Biochemist: A lone tryptophan sits among the helices of this site on the sulfhydryl light chain from oysters (Ostreidae). The target sequence is: MSKVEETRKMWSEKFDSFDTSGNGELTVNELKAALVGMGANLTDQEIAAIFSDIDGDGSKAISKDEFIREMTKKNRQDAFKEFFNANDTDGSGALTADEIRKFAEMDSESSVEEILKQCDANSDGKITLEEFLKGIDG

The binder is a nanobody, starting as: QLQLVESGGGLVQAGGSMRLSCAASRNSFILYAGWHRQAPGKQRELVAKIDGGSTDYADSVKGRFTISRDNTKNTVYLQMNSLKVEDTAVYYCAALFFIPGGLYWGQGTQVTVSS

Here is the predicted structure of the unmutated complex.
């Protein structure tokens, strides 16, 4: 099991513990209750900001997929950096789209095709590390 | 950027005690924390974990080691009592943070137990 997949499992379990209604979505009130119940010392404003960052479609309900995607972002970026460094054998700082697609097969990055559509390839048809990481962050 | 920094390691005589600390570089909330150790030539092993209010320990350290968490200081502790030579290792903390979300690892701190 990859490091990213372990982290997804941990966040999946946390989401399920937060989702006391069991409907597969979190409201801001459910998120607050969970964090306060575990002893978090966060203001209502801080909790609302966290909720807004995760609620990507503005629906005021966080799906499990939205939660896991946002909570794993850093770990997914780190996994791609490791992959990139291992595959950038000519030291150019760029990989082809096909090389990057191998990452999706290995580490379950399901948004790779969407990210690749937004990337600007350089003059030899390759995509830089910085350009692809922007897509993961976005 | 959030970083975890271990401290408190060093040299100690067998039978002695030591407390390790693992502090976050910014204000956050720790959902899970674990201490791992790696002795020379051995694989890294989980020693103690705290998940919510629940703690668990490797059999080799039960009764001697205690993990605790202080979310007001964003710090995790490992109290190690009755230390043995076989406890010699690099100790790493890992923590699952909510803000920013992710699993983070420290760089490790050396604990050496001498006879």
């Amino acid at each position: 099991m990859s490091k990213v997949e372990e982290t997804r499992k941990m966040w999946s379990e946390k989401f399920d513990s937060f989702d006391t209604s069991g409907n597969g979505e979190l409201t801001v009130n459910e998120l607050k209750a969970a964090l306060v119940g575990m002893g978090a010392n966060l203001t209502d404003q801080e909790i609302a900001a966290i909720f807004s960052d995760i609620d990507g479609d503005g629906s005021k309900a966080i799906s499990k997929d939205e939660f896991i995607r946002e909570m794993t972002k850093k770990n997914r970026q780190d996994a791609f950096k490791e992959f990139f460094n291992a595959n950038d054998t000519d030291g150019s700082g760029a990989l082809t789209a096909d090389e990057i697609r191998k990452f999706a097969e290995m580490d379950s990055e399901s948004s790779v095709e969407e990210i690749l559509k937004q990337c600007d390839a350089n003059s030899d048809g390759k995509i830089t590390l910085e350009e692809f990481l922007k897509g993961i962050d976005g | 950027q959030l970083q975890l920094v271990e401290s408190g390691g060093g040299l100690v005589q067998a039978g002695g005690s030591m407390r390790l600390s693992c502090a976050a570089s910014r204000n956050s909330f720790i959902l899970y924390a674990g201490w791992h150790r790696q002795a020379p030539g051995k694989q890294r092993e989980l020693v103690a974990k705290i998940d919510g209010g629940s703690t668990d320990y490797a059999d080799s350290v039960k009764g001697r080691f205690t993990i605790s968490r202080d979310n007001t200081k964003n710090t995790v502790y490992l109290q190690m009592n009755s230390l043995k030579v076989e406890d010699t290792a690099v100790y790493y903390c890992a923590a699952l943070f909510f803000i920013p979300g992710g699993l983070y690892w420290g760089q490790g701190t050396q604990v050496t137990v001498s006879s």

How do they meet?

Structural biologist: Numbering sequentially along each chain, without an antibody scheme, that tryptophan is target Trp11. The binder's CDR1 and CDR3 loops cover it and the nonpolar surface nearby, while CDR2 reaches target Lys14. All structures and outcomes here are computed and would need testing at the bench.

Biochemist: The first mutant combines Gly52Asp and Gly101Met. Binder Gly52 in CDR2 grazes target Lys14, and Gly101 in CDR3 skims target Trp11, Met71 and Lys74. How does the interaction change?

Structural biologist: It is predicted to diminish, and no reliable binding pose emerges. Added bulk may crowd the loops, but this pair cannot assign the blame.

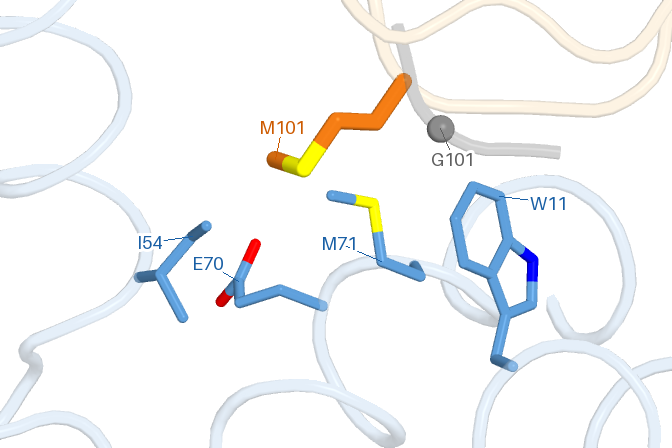
Gly101Met is shown with the old residue gray, the new one orange, and target Trp11, Ile54, Glu70 and Met71 blue. Each close-up shows one of several predicted models, with close polar atoms joined by dashes; the text counts only contacts that most of the models share.

Biochemist: Does Gly52Ala alone, at that glancing contact with target Lys14, reduce affinity?

Structural biologist: No, predicted affinity seems steady. Alanine finds no lasting partner, so its methyl group probably adds little. The starting design remains the current lead.

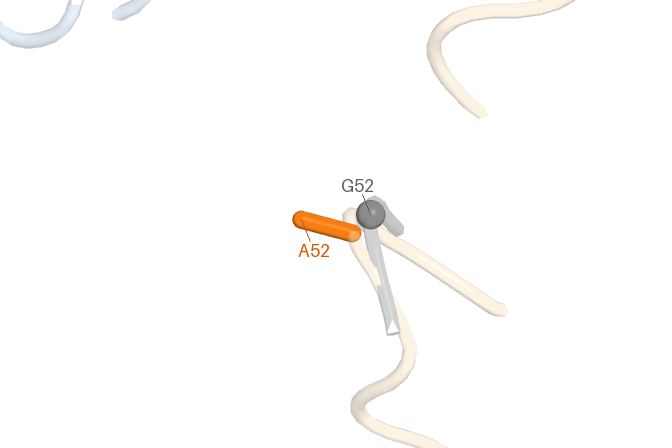
Gly52Ala is shown with no target residue near enough to draw.

Biochemist: Binder Leu31 in CDR1 rests against target Trp11, Lys14 and Met38. Should I worry about Leu31Tyr?

Structural biologist: Yes, binding is predicted to worsen. The binder cannot be placed with confidence, perhaps because tyrosine's rigid ring is too long for this space.

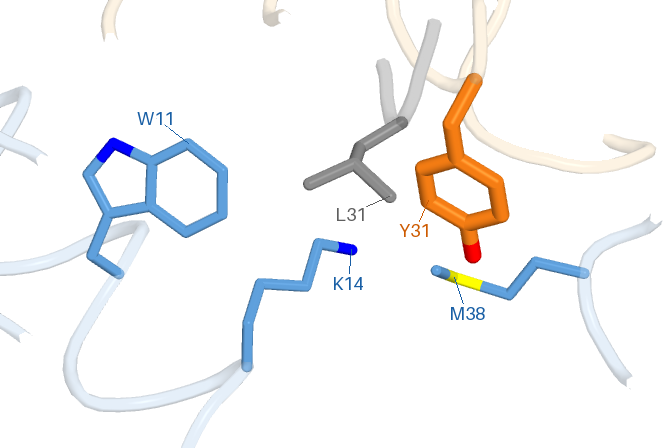
Leu31Tyr appears beside target Trp11, Lys14 and Met38.

Biochemist: Could Gly101Leu give a tighter hold, where glycine only brushes target Trp11, Met71 and Lys74?

Structural biologist: No, the modelled hold is looser, with no dependable pose. Light contact need not mean spare room, and the loop may require a backbone turn that glycine makes easily.

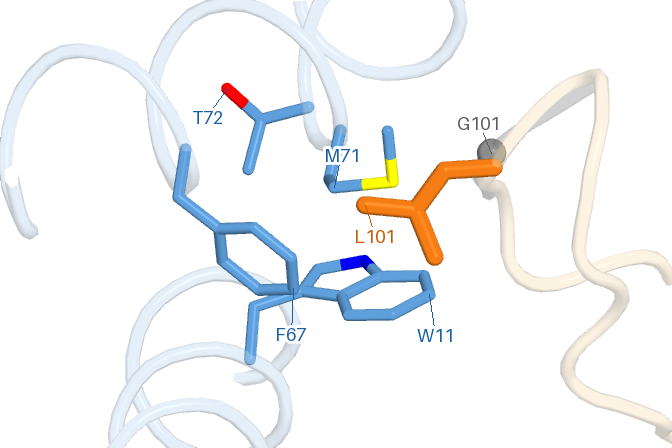
Gly101Leu is laid onto the earlier design's pose, with target Trp11, Phe67, Met71 and Thr72.

Biochemist: Binder Asp51 in CDR2 forms a salt bridge with target Lys14. Is binding stronger or weaker with Asp51Ser?

Structural biologist: Weaker, in the prediction, and the arrangement becomes uncertain. Serine is short and neutral, so losing the charge pair is the likely cost.

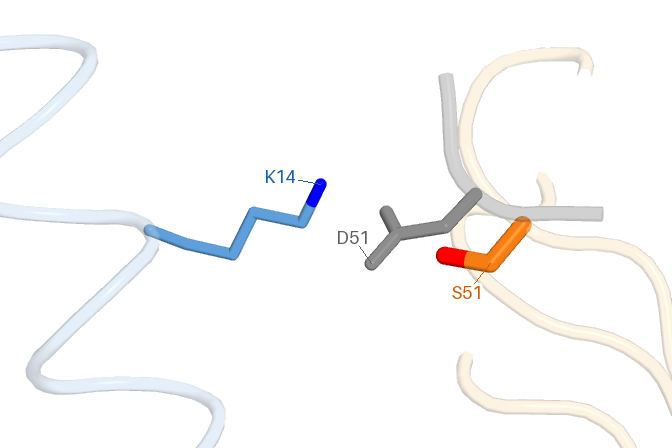
Asp51Ser is drawn with target Lys14.

Biochemist: Take Tyr32Val with Gly52Trp. Binder Tyr32 in CDR1 leans on target Met10, and Gly52 just reaches target Lys14. Does binding drop?

Structural biologist: Yes, it is expected to drop, and no convincing complex forms. Valine may fall short of the methionine, tryptophan may be too bulky, or both.

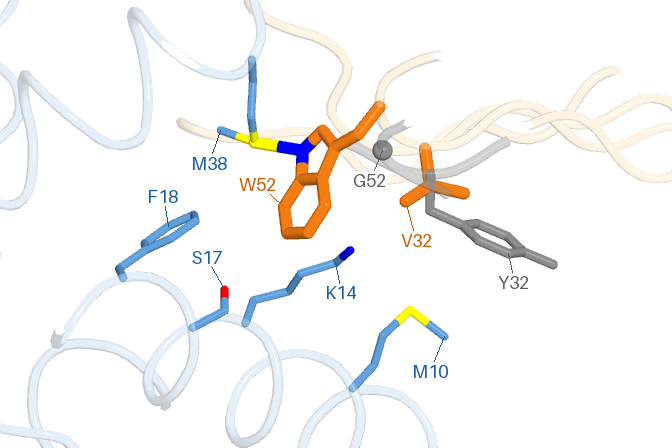
Gly52Trp and Tyr32Val appear with target Met10, Lys14, Ser17, Phe18 and Met38.

Biochemist: What do Asp51Glu and Ile99Val do together? The aspartate pairs with target Lys14, and the CDR3 isoleucine touches target Leu42 and Ile50.

Structural biologist: The computed interaction is diminished, leaving the pose unresolved. Both mutations preserve chemical character, which suggests that side-chain length matters at one position or both.

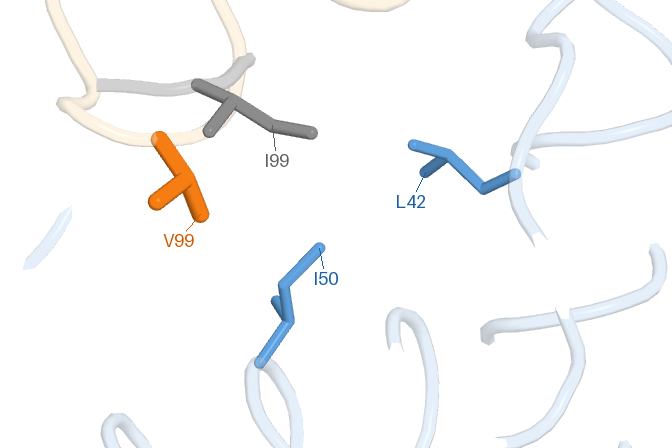
Ile99Val is shown near target Leu42 and Ile50.

Biochemist: In CDR3, Leu96 lies against target Met10 and Trp11, and Tyr104 against target Lys74. Does Leu96Val plus Tyr104Leu reduce affinity?

Structural biologist: Yes, predicted affinity decreases. There is no trustworthy pose to inspect, but both side chains shrink, and either could leave target surface uncovered.

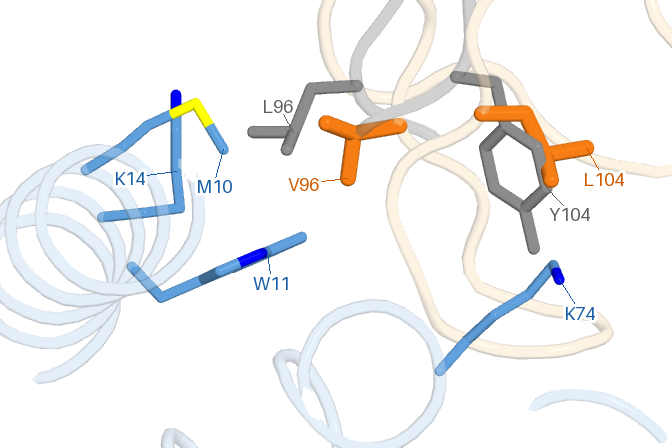
Leu96Val and Tyr104Leu are drawn with target Met10, Trp11, Lys14 and Lys74.

Biochemist: Is Gly101Met alone a concern, replacing the glycine that skims target Trp11, Met71 and Lys74?

Structural biologist: Yes, binding is predicted to worsen, again without a settled pose. Flexible methionine fares poorly, as branched leucine does, so this position probably has little tolerance for bulk. The current lead is still the starting design.

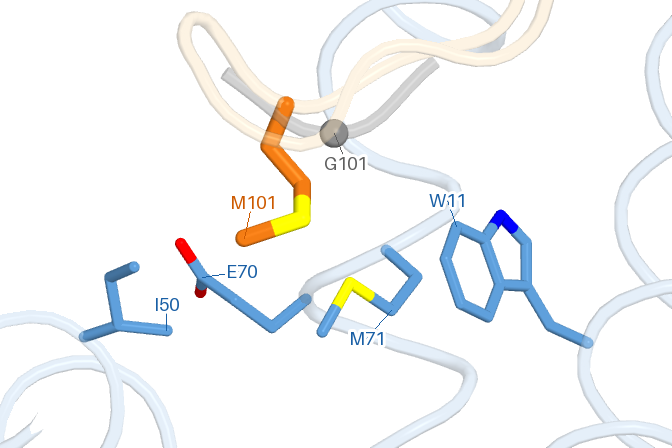
Gly101Met appears among target Trp11, Ile50, Glu70 and Met71.

Biochemist: Binder Phe97 in CDR3 makes only faint contact with target Trp11. Could Phe97Ile tighten the hold?

Structural biologist: Yes, the modelled hold is far tighter, and this mutant becomes the current lead. Isoleucine also just grazes Trp11, so its contacts do not explain the gain. Removing the ring may let the loop seat its other side chains better.

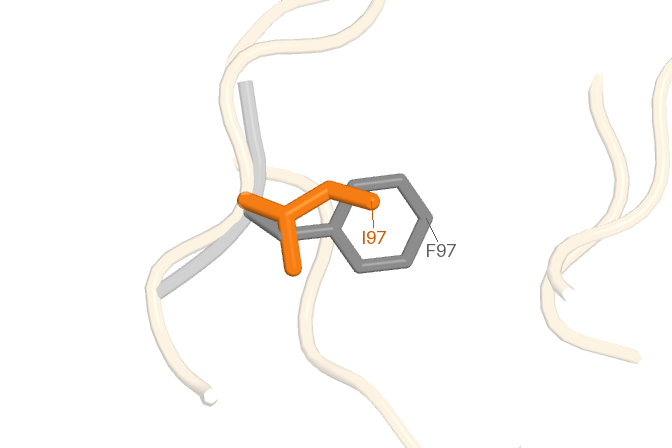
Phe97Ile is shown with no target residue close enough to include.

Biochemist: In that lead, Phe29 of CDR1 covers target Leu35, Met38, Gly39 and Ala40. Stronger or weaker with Phe29Arg?

Structural biologist: Much weaker, by prediction, with no credible placement of the binder. A flat hydrophobic ring suits this nonpolar patch where a helix gives way to a loop, whereas arginine's charge is probably costly to bury there.

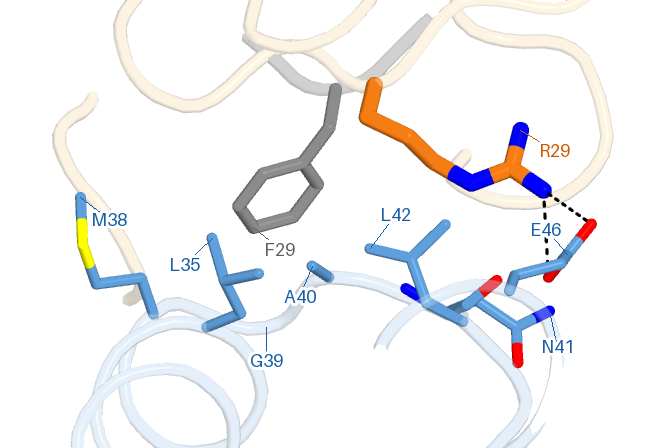
Phe29Arg is drawn with target residues including Leu35, Met38, Gly39 and Ala40.

Biochemist: Binder Leu103 in CDR3 contacts target Thr7 and Met10, and makes a backbone hydrogen bond to target Asn75. Does binding drop with Leu103Tyr?

Structural biologist: No, computed binding climbs, and Tyr103 joins Ile97 in the current lead. Tyrosine keeps the same partners and the hydrogen bond. Its broader ring may simply cover that helix surface more fully.

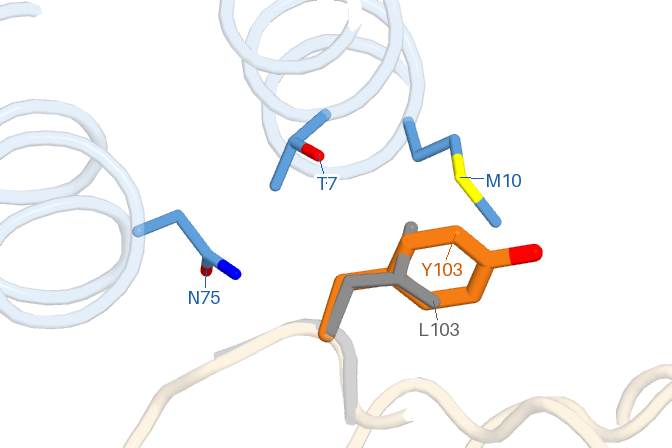
Leu103Tyr appears beside target Thr7, Met10 and Asn75.

Biochemist: How does Leu96Val with Tyr103Val alter the interaction? Leu96 now touches target Met10, Trp11 and Lys14, while Tyr103 meets target Thr7, Met10 and Asn75.

Structural biologist: It is predicted to be greatly diminished. Val96 loses Lys14, and Val103 gives up Thr7 and Met10, resting on Asn75 with the hydrogen bond intact. Elsewhere, binder Asp51 loses its salt bridge, Phe29 leaves target Gly39, and binder Phe98 trades target Ile50 for Phe18. Binder Asn27 gains a hydrogen bond to target Glu46, which evidently does not compensate. Together, the shorter side chains seem to shift the whole interface.

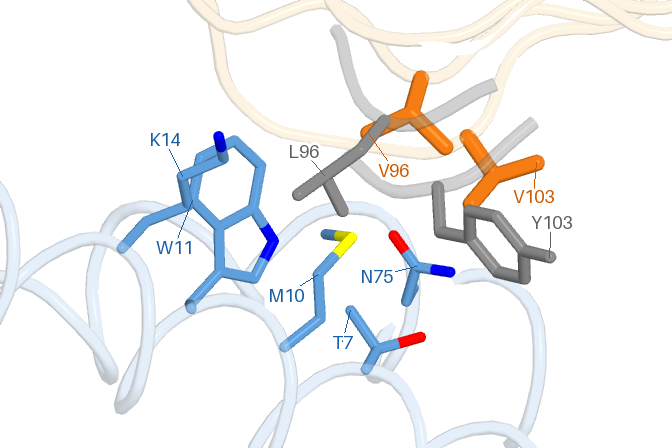
Tyr103Val and Leu96Val are shown with target Thr7, Met10, Trp11, Lys14 and Asn75.

Biochemist: Binder Ile97 brushes target Trp11, and Ile99 sits against target Leu42 and Ile50. Does Ile97Ala with Ile99Arg lower affinity?

Structural biologist: No, predicted affinity stays about level, and the current lead is unchanged. Ala97 still brushes Trp11, and Arg99 keeps Ile50, presumably through its hydrocarbon stem, but loses Leu42. Binder Asn71 gains a hydrogen bond to the backbone of target Gly39, while binder Phe98 loses target Phe67. Both positions may be tolerant, or opposing effects may cancel.

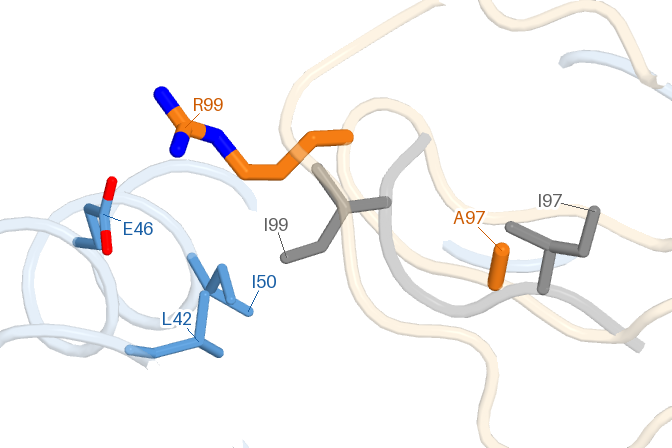
Ile99Arg and Ile97Ala appear with target Leu42, Glu46 and Ile50.

Biochemist: Binder Leu31 now nestles among target Trp11, Lys14, Phe18 and Met38. Should Leu31Tyr worry me in this background?

Structural biologist: Yes, binding is predicted to worsen sharply, with no well-defined pose. Tyrosine loses in both backgrounds, which strengthens the inference that this pocket cannot take a large ring with a polar tip.

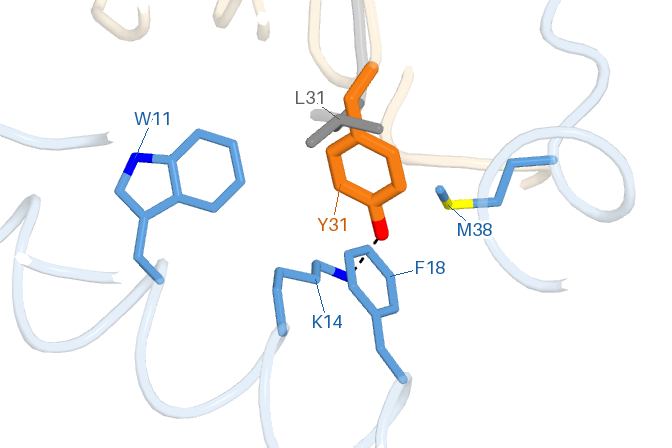
Leu31Tyr is drawn among target Trp11, Lys14, Phe18 and Met38.

Biochemist: Could Leu31Lys with Tyr32Phe hold tighter? The leucine fills that same pocket, and the tyrosine lies on target Met10.

Structural biologist: No, the expected hold is far looser, and the binder's position is unclear. I suspect the lysine, which would bring positive charge into a mostly nonpolar pocket beside target Lys14, but its effect is not separated from that of Tyr32Phe.

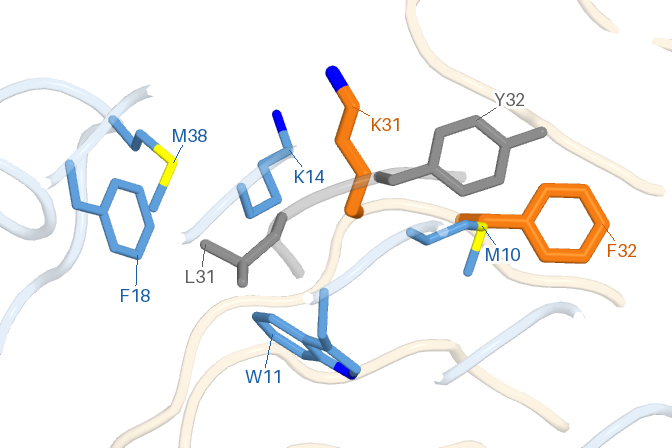
Leu31Lys and Tyr32Phe are shown with target Met10, Trp11, Lys14, Phe18 and Met38.

Biochemist: Tyr103Asn replaces the residue covering target Thr7 and Met10 and bonding to Asn75. Stronger or weaker?

Structural biologist: Far weaker, as modelled, with no reliable complex. Asparagine could in principle keep a backbone hydrogen bond, so lost packing is the likelier cause. Tyrosine beating leucine, and the poor showing of the pair containing Val103, both fit a need for broad coverage.

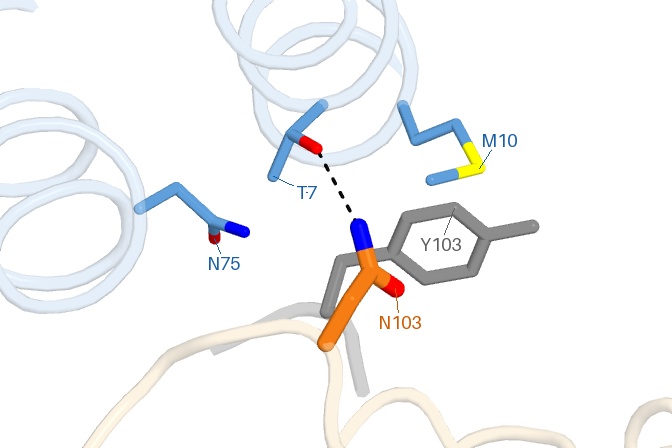
Tyr103Asn appears next to target Thr7, Met10 and Asn75.

Biochemist: Judge Tyr32Met with Phe98Leu. Tyr32 touches target Met10, and Phe98 in CDR3 sits among the target's Trp11, Leu31, Leu35, Ile50, Phe67 and Met71. Does binding drop?

Structural biologist: No, it is predicted to climb, and both mutations enter the current lead. Met32 stays on Met10, Leu98 retains only Leu35, Ile50 and Met71, and binder Tyr103 loses target Thr7. The contacts alone do not explain the improvement. More adaptable side chains may fit with less strain than the rings, though neither mutation can be credited alone.

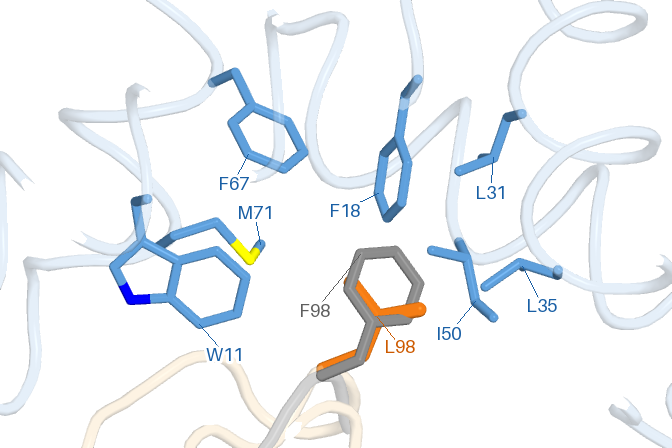
Phe98Leu is shown with target Trp11, Phe18, Leu31, Leu35, Ile50, Phe67 and Met71.

Biochemist: Which design ranks best overall?

Structural biologist: The one carrying Tyr32Met, Phe97Ile, Phe98Leu and Leu103Tyr. It is predicted to bind far better than the start, with a confidently modelled interface. Its sequence is: QLQLVESGGGLVQAGGSMRLSCAASRNSFILMAGWHRQAPGKQRELVAKIDGGSTDYADSVKGRFTISRDNTKNTVYLQMNSLKVEDTAVYYCAALILIPGGYYWGQGTQVTVSS

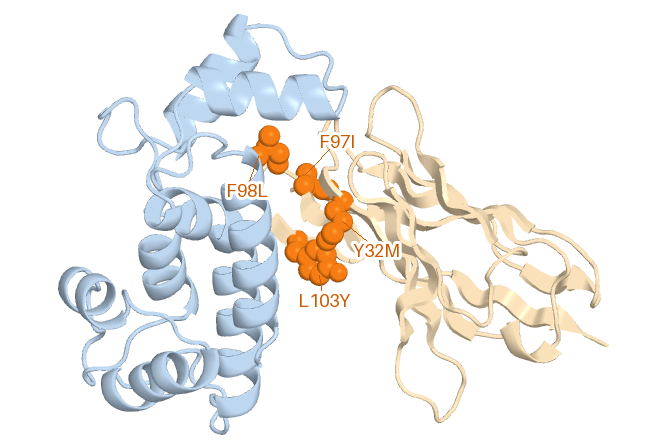
The whole final complex shows the target in pale blue, the binder in pale orange, and the side chains that differ from the start as orange spheres.

Biochemist: So what does this target want from a binder?

Structural biologist: The predictions favor well-fitted hydrophobic side chains. In CDR1, that means Phe29 on target Leu35, Met38 and Ala40, Leu31 among target Trp11, Phe18 and Met38, and Met32 on target Met10. In CDR3, Leu96 covers target Met10, Trp11 and Lys14, while Leu98 and Ile99 converge on target Ile50. Met32 and Leu98 are supported only as a pair.

Around that core, they favor binder Asp51 paired with target Lys14, a broad Tyr103 on target Met10 with its backbone bond to Asn75, and Tyr104 along target Lys74. CDR3 does better with isoleucine than phenylalanine at 97, and with glycine kept at 101, next to the backbone hydrogen bond from binder Gly102 to target Met71.

They disfavor arginine at binder position 29, tyrosine and probably lysine at 31, loss of the charge at 51, bulk at 101 and small side chains at 103. Shortening Leu96 also looks risky, although that evidence comes only from paired mutations.